# Nanobody substitutions against a Lachnospiraceae YaaL family protein

The target is a YaaL family protein from Lachnospiraceae: MRLLFKKKPPKENLLLINEINKTKIALEAAYSNFENVVDPDLIDSCIYELNAVQNRYKYLIRQAKALDQKYC

The starting nanobody, numbered sequentially along its chain, is: DVQLVESGGGSVQAGGSLRLSCAASGRTSSILAMAWFRQAPGKEREFVVAILMKNGIISYADSVKGRFTISVDNAKDTVYLQMNSLKPEDTAVYYCAAVVRTSGPLMAEIYWGLGTQVTVSS

Nothing here is measured experimentally; all structures and binding effects are computational predictions.

## Binder positions 59 and 107

The p.Ser59Leu, p.Met107Pro variant shows improved predicted binding to the target. In CDR2, Ser59 hydrogen-bonds to the backbone of target Pro40 and touches Pro40 and Ile43; leucine gives up that bond and rests against Ile43 and Asp44. In CDR3, Pro107 keeps methionine's contacts with target Glu28 and Tyr31 and adds Leu27. Elsewhere, binder Trp112 gains a hydrogen bond to target Asn51, while binder Ile57 loses target Ile43. Nonpolar contact and a stiffer loop may both help, though neither substitution is tested alone. This design becomes the parent sequence.

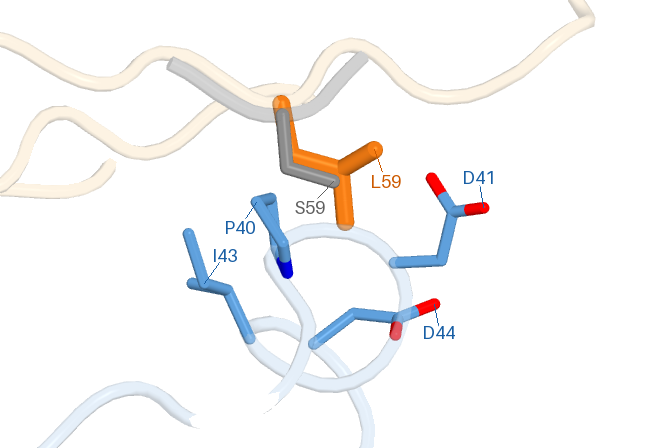
p.Ser59Leu beside target Pro40, Ile43 and Asp44, with the old side chain gray, the new one orange and target residues blue. Only one of the repeated predictions is pictured each time, with dashes for its possible hydrogen bonds; a bond that most other predictions lack is treated as absent in the text.

The binder bearing p.Met34Val, p.Met53Trp, p.Leu59Ser and p.Pro107Met is predicted to hold the target less well than the parent sequence. Binder positions 34 and 53 make no steady contact before or after. Ser59 recovers its bond to target Pro40, but Met107 retains only Tyr31, losing Leu27 and Glu28. The restored bond, and a new one from binder Arg45 to target Tyr48, apparently do not compensate, and the parent sequence stays.

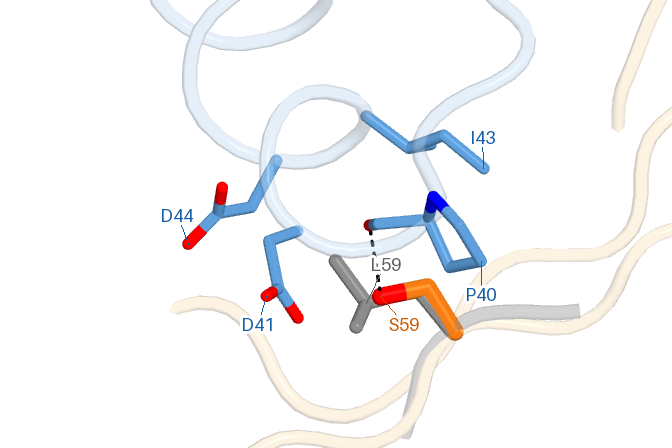
p.Leu59Ser with target Pro40, Ile43 and Asp44.

## CDR3 and the target helices

Two CDR3 substitutions in the binder, p.Val99Phe and p.Leu106Ile, greatly weaken predicted binding. In the parent sequence, Val99 lies against target Phe34 and Leu50, and Leu106 against target Leu27 and Tyr57. The variant cannot be placed reliably on the target, so its contacts are unknown. A phenyl ring may be too large for valine's space, but the pair is rejected together.

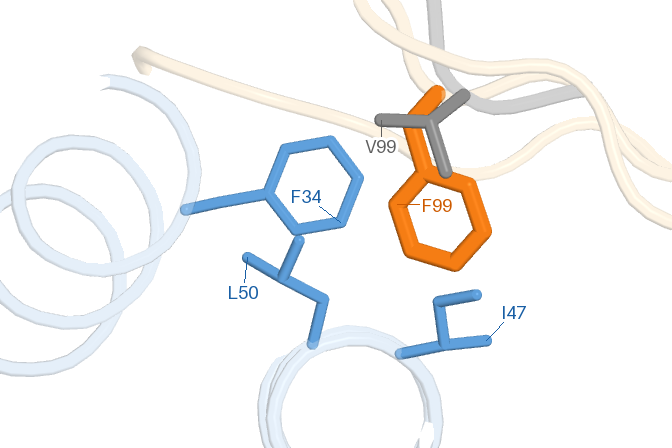
p.Val99Phe with target Phe34, Ile47 and Leu50.

Predicted affinity after p.Leu59Arg and p.Ile110Thr stands below that of the parent sequence. Arg59 forms a salt bridge with target Asp44 and touches Pro40, Asp41 and Ile43. Thr110 preserves the backbone hydrogen bond to target Gln54 but loses isoleucine's contacts with Leu50 and Asn51. An exposed salt bridge often gains little because water competes for both charges, and here it may not repay the lost packing.

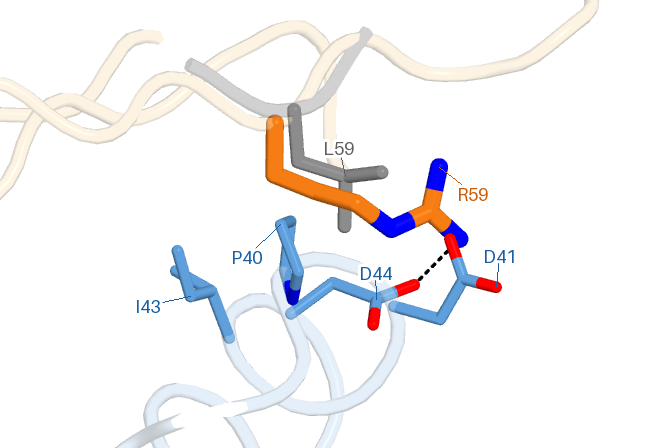
p.Leu59Arg with target Pro40, Asp41, Ile43 and Asp44.

Were the binder to take on p.Leu106Phe and p.Ile110Ala, the expected result would be a loss of binding. No dependable arrangement emerges. Phenylalanine brings a rigid ring to the site at target Leu27 and Tyr57, while alanine removes most of the side chain that meets target Leu50 and Asn51. Either could be responsible.

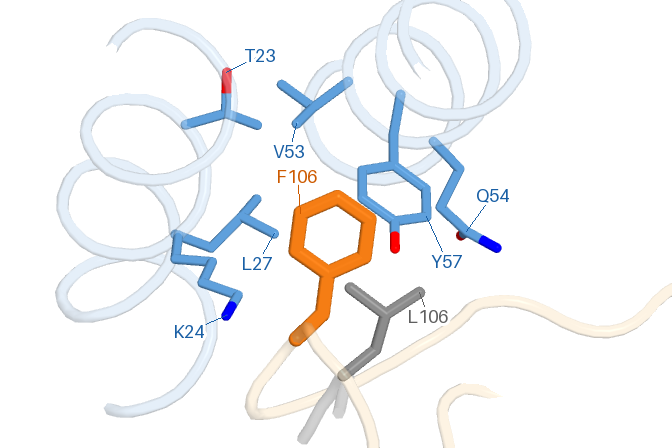
p.Leu106Phe with target Lys24, Leu27 and Tyr57.

The variant combining p.Leu32Tyr, p.Leu52Ile, p.Arg101Met and p.Ile110Gly shows greatly reduced predicted binding, and its position on the target is uncertain. In the parent sequence, CDR1 Leu32 touches target Tyr31, and CDR2 Leu52 meets target Phe34, Val37 and Ile43. Binder Arg101 hydrogen-bonds to target Tyr31 and pairs with Glu35, which methionine cannot reproduce. Glycine removes the side chain at 110 and may loosen the loop. With so much disturbed, no single cause stands out.

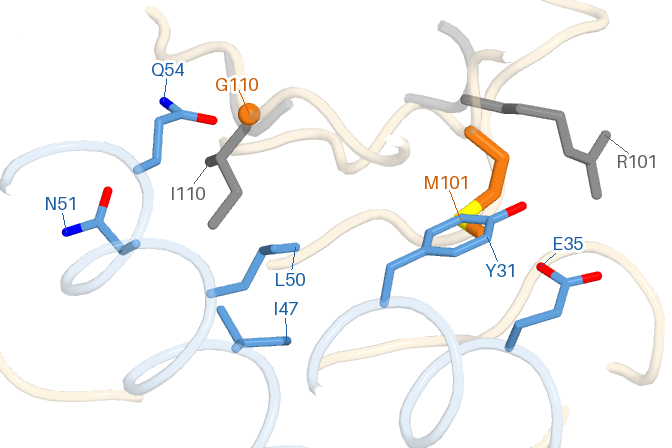
p.Ile110Gly and p.Arg101Met, laid onto the parent sequence's pose, with target Tyr31, Glu35, Leu50 and Asn51.

The binder bearing p.Met34Val, p.Leu59Ser, p.Ser103Gly and p.Pro107Met is modelled as gripping the target less well than the parent sequence. Binder positions 34 and 103 have no steady partners. Again Ser59 regains its bond to target Pro40, and Met107 touches only Tyr31. Binder Ile57 recovers target Ile43, but binder Arg101, Glu109 and Trp112 lose interactions with target Glu35, Gln54 and Asn51, respectively. This second reversal supports keeping Leu59 and Pro107, although both reversals share p.Met34Val.

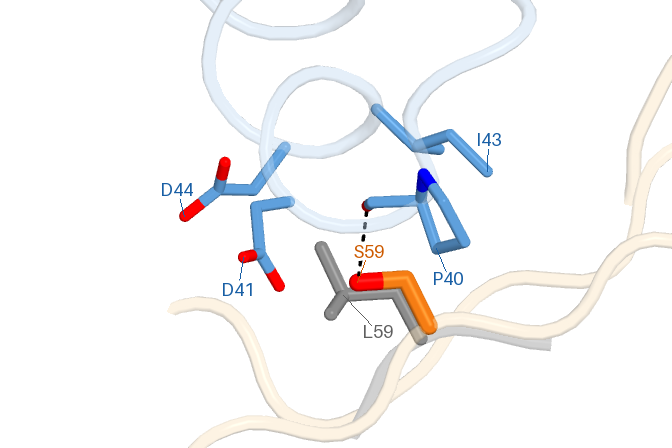
p.Leu59Ser among target Pro40, Asp41, Ile43 and Asp44.

## CDR2 and the surface around target Ile43

Spanning CDR2 and CDR3, p.Ala50Leu, p.Ile57Glu, p.Arg101Trp and p.Ala108Val sharply weaken predicted binding, leaving no trustworthy pose. Binder Ala50 only grazes target Ile43 and Ile47, yet that need not mean there is room for leucine. Glu57 replaces a nonpolar contact to target Pro40 with a charge near an acidic stretch. Trp101 cannot form arginine's salt bridge, and the effect of enlarging Ala108, which touches target Tyr31, cannot be separated from the rest.

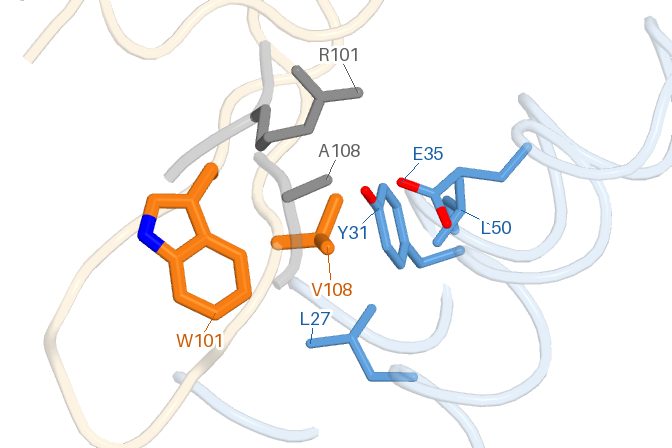
p.Ala108Val and p.Arg101Trp with target Leu27, Tyr31, Glu35 and Leu50.

Computed affinity after p.Leu52Tyr, p.Ile57Leu, p.Leu106Tyr and p.Glu109Gly stands far below that of the parent sequence. The complex is too uncertain to yield new contacts. Tyrosines replace two leucines that fit against largely nonpolar target surfaces, around Phe34 and Leu27, and may crowd them. The design also reshapes the side chain touching target Pro40 and removes the one touching target Gln54.

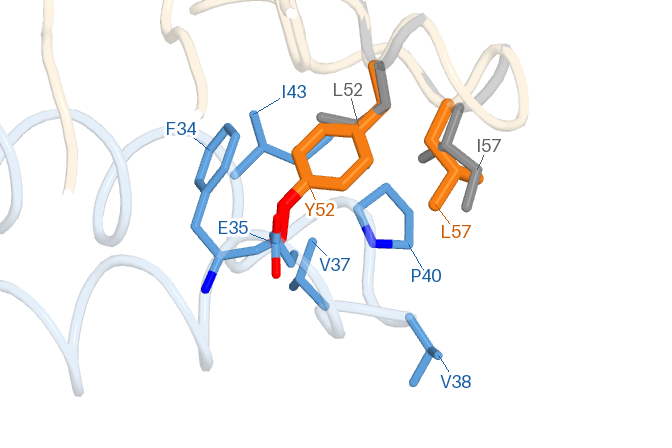
p.Leu52Tyr and p.Ile57Leu with target Phe34, Val37, Pro40 and Ile43.

With p.Ala50Val and p.Leu52Ile, the binder would be expected to lose affinity. Both substitutions look conservative, yet no reliable pose results. Each adds branching next to the backbone, which might spoil the fit against target Phe34, Val37, Ile43 and Ile47.

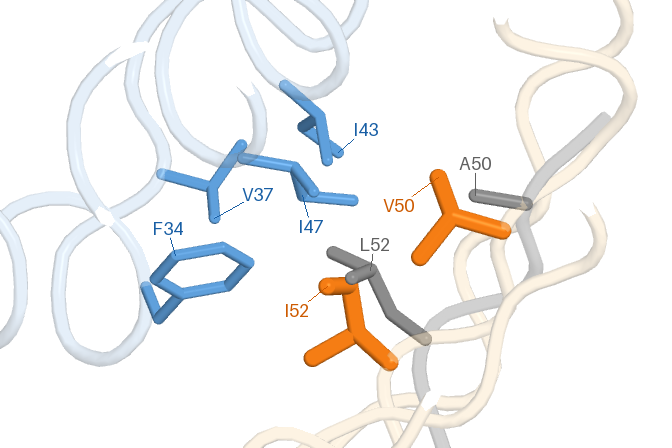
p.Leu52Ile and p.Ala50Val with target Phe34, Val37, Ile43 and Ile47.

The p.Leu52Phe, p.Ile57Ala variant shows reduced predicted binding, also without a well-defined placement. Alanine may be too short to reach target Pro40, and phenylalanine may fit poorly among target Phe34, Val37 and Ile43. Designs with isoleucine, tyrosine or phenylalanine at 52 all fall short, suggesting that leucine's shape matters, although each carries other substitutions. The parent sequence is still the first design.

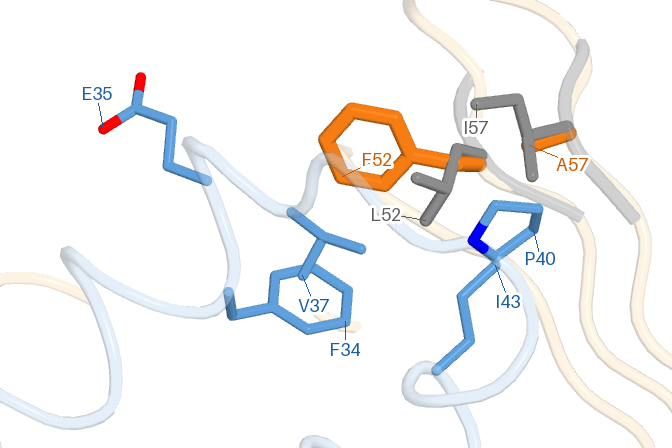
p.Leu52Phe and p.Ile57Ala with target Phe34, Val37, Pro40 and Ile43.

## CDR3 along target Lys24, Tyr31 and Leu50

The binder bearing p.Ala108Ile and p.Ile110Leu is predicted to stick to the target better than the parent sequence. Ile108 keeps alanine's contact with target Tyr31 and extends to Leu50. Leu110 retains target Leu50, Asn51 and the backbone bond to Gln54, and adds Ile47. Fuller coverage of this hydrophobic patch seems to outweigh losing both the salt bridge from binder Arg101 to target Glu35 and binder Glu109's contact with target Gln54. Both substitutions enter the parent sequence.

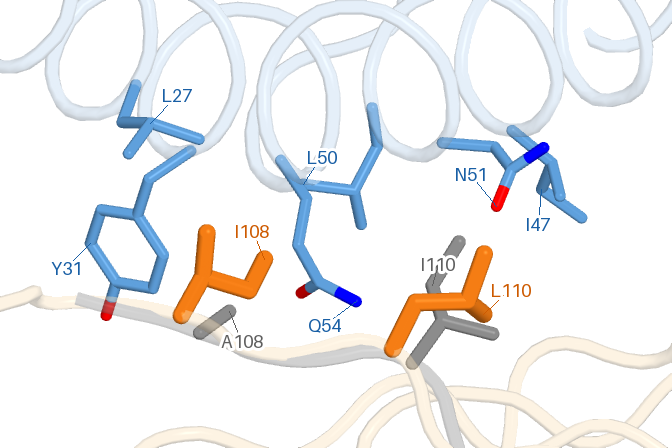
p.Ile110Leu and p.Ala108Ile with target Tyr31, Ile47, Leu50 and Gln54.

In CDR2 and CDR3 of the binder, p.Ala50Met and p.Ile108Pro greatly weaken predicted binding, and the pose is unresolved. Proline has less reach than isoleucine toward target Tyr31 and Leu50, and constrains the backbone directly after binder Pro107. Methionine, like leucine and valine earlier, may overfill position 50 beside target Ile43 and Ile47.

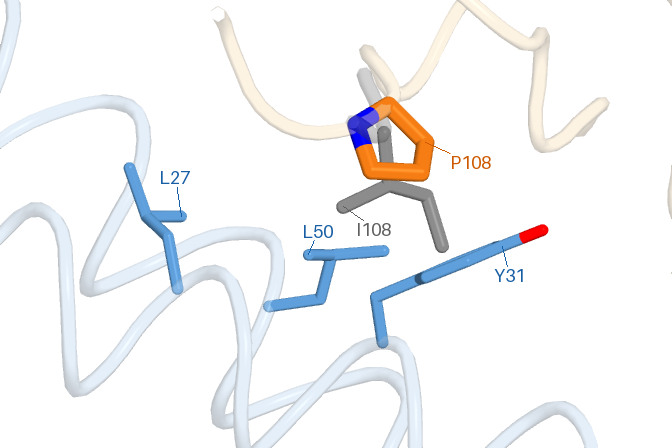
p.Ile108Pro with target Leu27, Tyr31 and Leu50.

Predicted affinity after p.Asn55Ser, p.Arg101Ser, p.Pro105Tyr and p.Leu106Ile stands above that of the parent sequence. Tyr105 meets target Lys24, whereas proline has no steady partner; an aromatic ring can lie along lysine's hydrocarbon stem. Ile106 keeps target Leu27 and Tyr57 and also reaches Lys24. Ser101 only brushes target Tyr31, but the arginine it replaces already lacks its salt bridge, and binder position 55 makes no steady contact either way. The extension to Lys24 plausibly explains the gain, and all four substitutions carry forward. Ile106 is tolerated here, which casts suspicion on Phe99 in their earlier pairing.

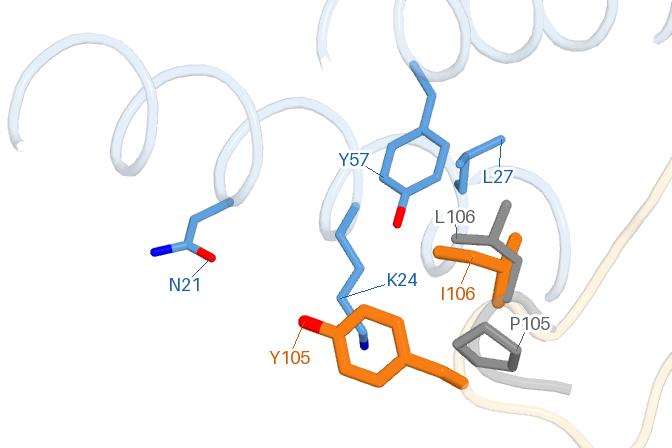
p.Leu106Ile and p.Pro105Tyr with target Lys24, Leu27 and Tyr57.

Were the binder to adopt p.Leu32Ile, p.Ala35Leu, p.Tyr105Arg and p.Ile108Met, the predicted result would be a large loss of binding. No credible pose is found. Binder Ile108 now nestles among target Leu27, Ala30, Tyr31, Phe34 and Leu50, a site that flexible methionine may fill less neatly. Arg105 puts a positive charge near target Lys24. In CDR1, the design reshapes Leu32, which meets target Tyr31 and Phe34, and enlarges Ala35, which skims target Ile47.

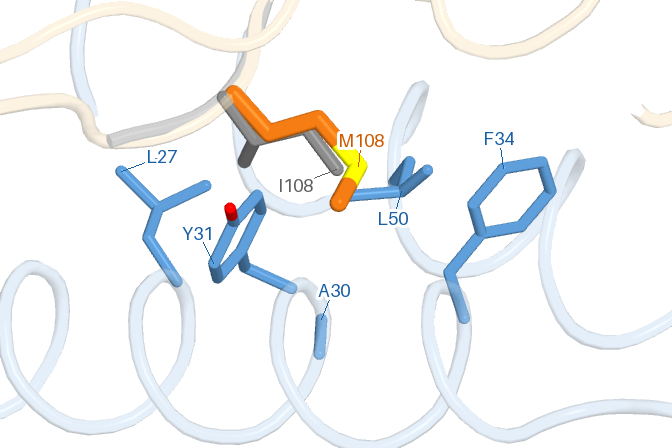
p.Ile108Met with target Leu27, Ala30, Tyr31, Phe34 and Leu50.

The p.Ala35Leu, p.Val99Leu, p.Ile108Pro, p.Leu110Trp variant shows much lower predicted binding and cannot be positioned with confidence. Larger side chains at 35, 99 and 110 may crowd the surface formed by target Phe34, Ile47 and Leu50, while proline again replaces the well-connected Ile108. The parent sequence is retained.

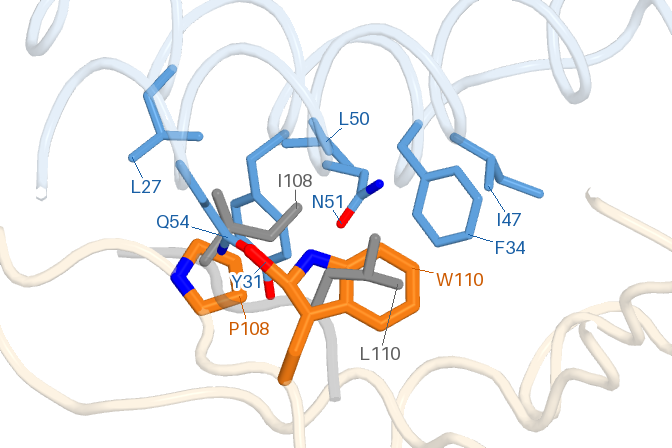
p.Ile108Pro and p.Leu110Trp with target Tyr31, Phe34, Ile47, Leu50 and Gln54.

## What this target wants from a binder

The best design carries p.Asn55Ser, p.Ser59Leu, p.Arg101Ser, p.Pro105Tyr, p.Leu106Ile, p.Met107Pro, p.Ala108Ile and p.Ile110Leu. It is predicted to bind far better than the starting nanobody, with moderate confidence in the modelled interface.

Its sequence is: DVQLVESGGGSVQAGGSLRLSCAASGRTSSILAMAWFRQAPGKEREFVVAILMKSGIILYADSVKGRFTISVDNAKDTVYLQMNSLKPEDTAVYYCAAVVSTSGYIPIELYWGLGTQVTVSS

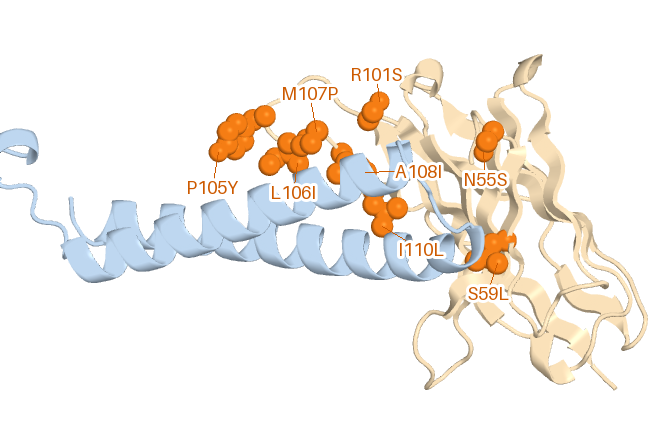
The whole final complex, with the target pale blue, the binder pale orange and side chains that differ from the start as orange spheres.

The predictions favor close-fitting nonpolar side chains across the target's helical face. In CDR3, that means Val99, Ile108 and Leu110 over target Tyr31, Phe34, Ile47 and Leu50, with Tyr105, Ile106 and Pro107 covering Lys24, Leu27, Glu28 and Tyr57. In CDR2, Leu52, Ile57 and Leu59 cover the stretch from target Phe34 to Asp44. Binder Leu32 and Ala33 meet target Phe34, and framework Phe37 and Phe47 meet target Tyr48. Hydrogen bonds persist from binder Phe47, Leu110 and Trp112 to target Tyr48, Gln54 and Asn51, while salt bridges appear dispensable.

The predictions disfavor enlarging binder Ala35, Ala50 or Val99, replacing Leu52, placing aromatic rings at 106 or proline at 108, and using a small, polar or very bulky residue at 110. Because every design combines substitutions, these preferences are inferences from groups of changes.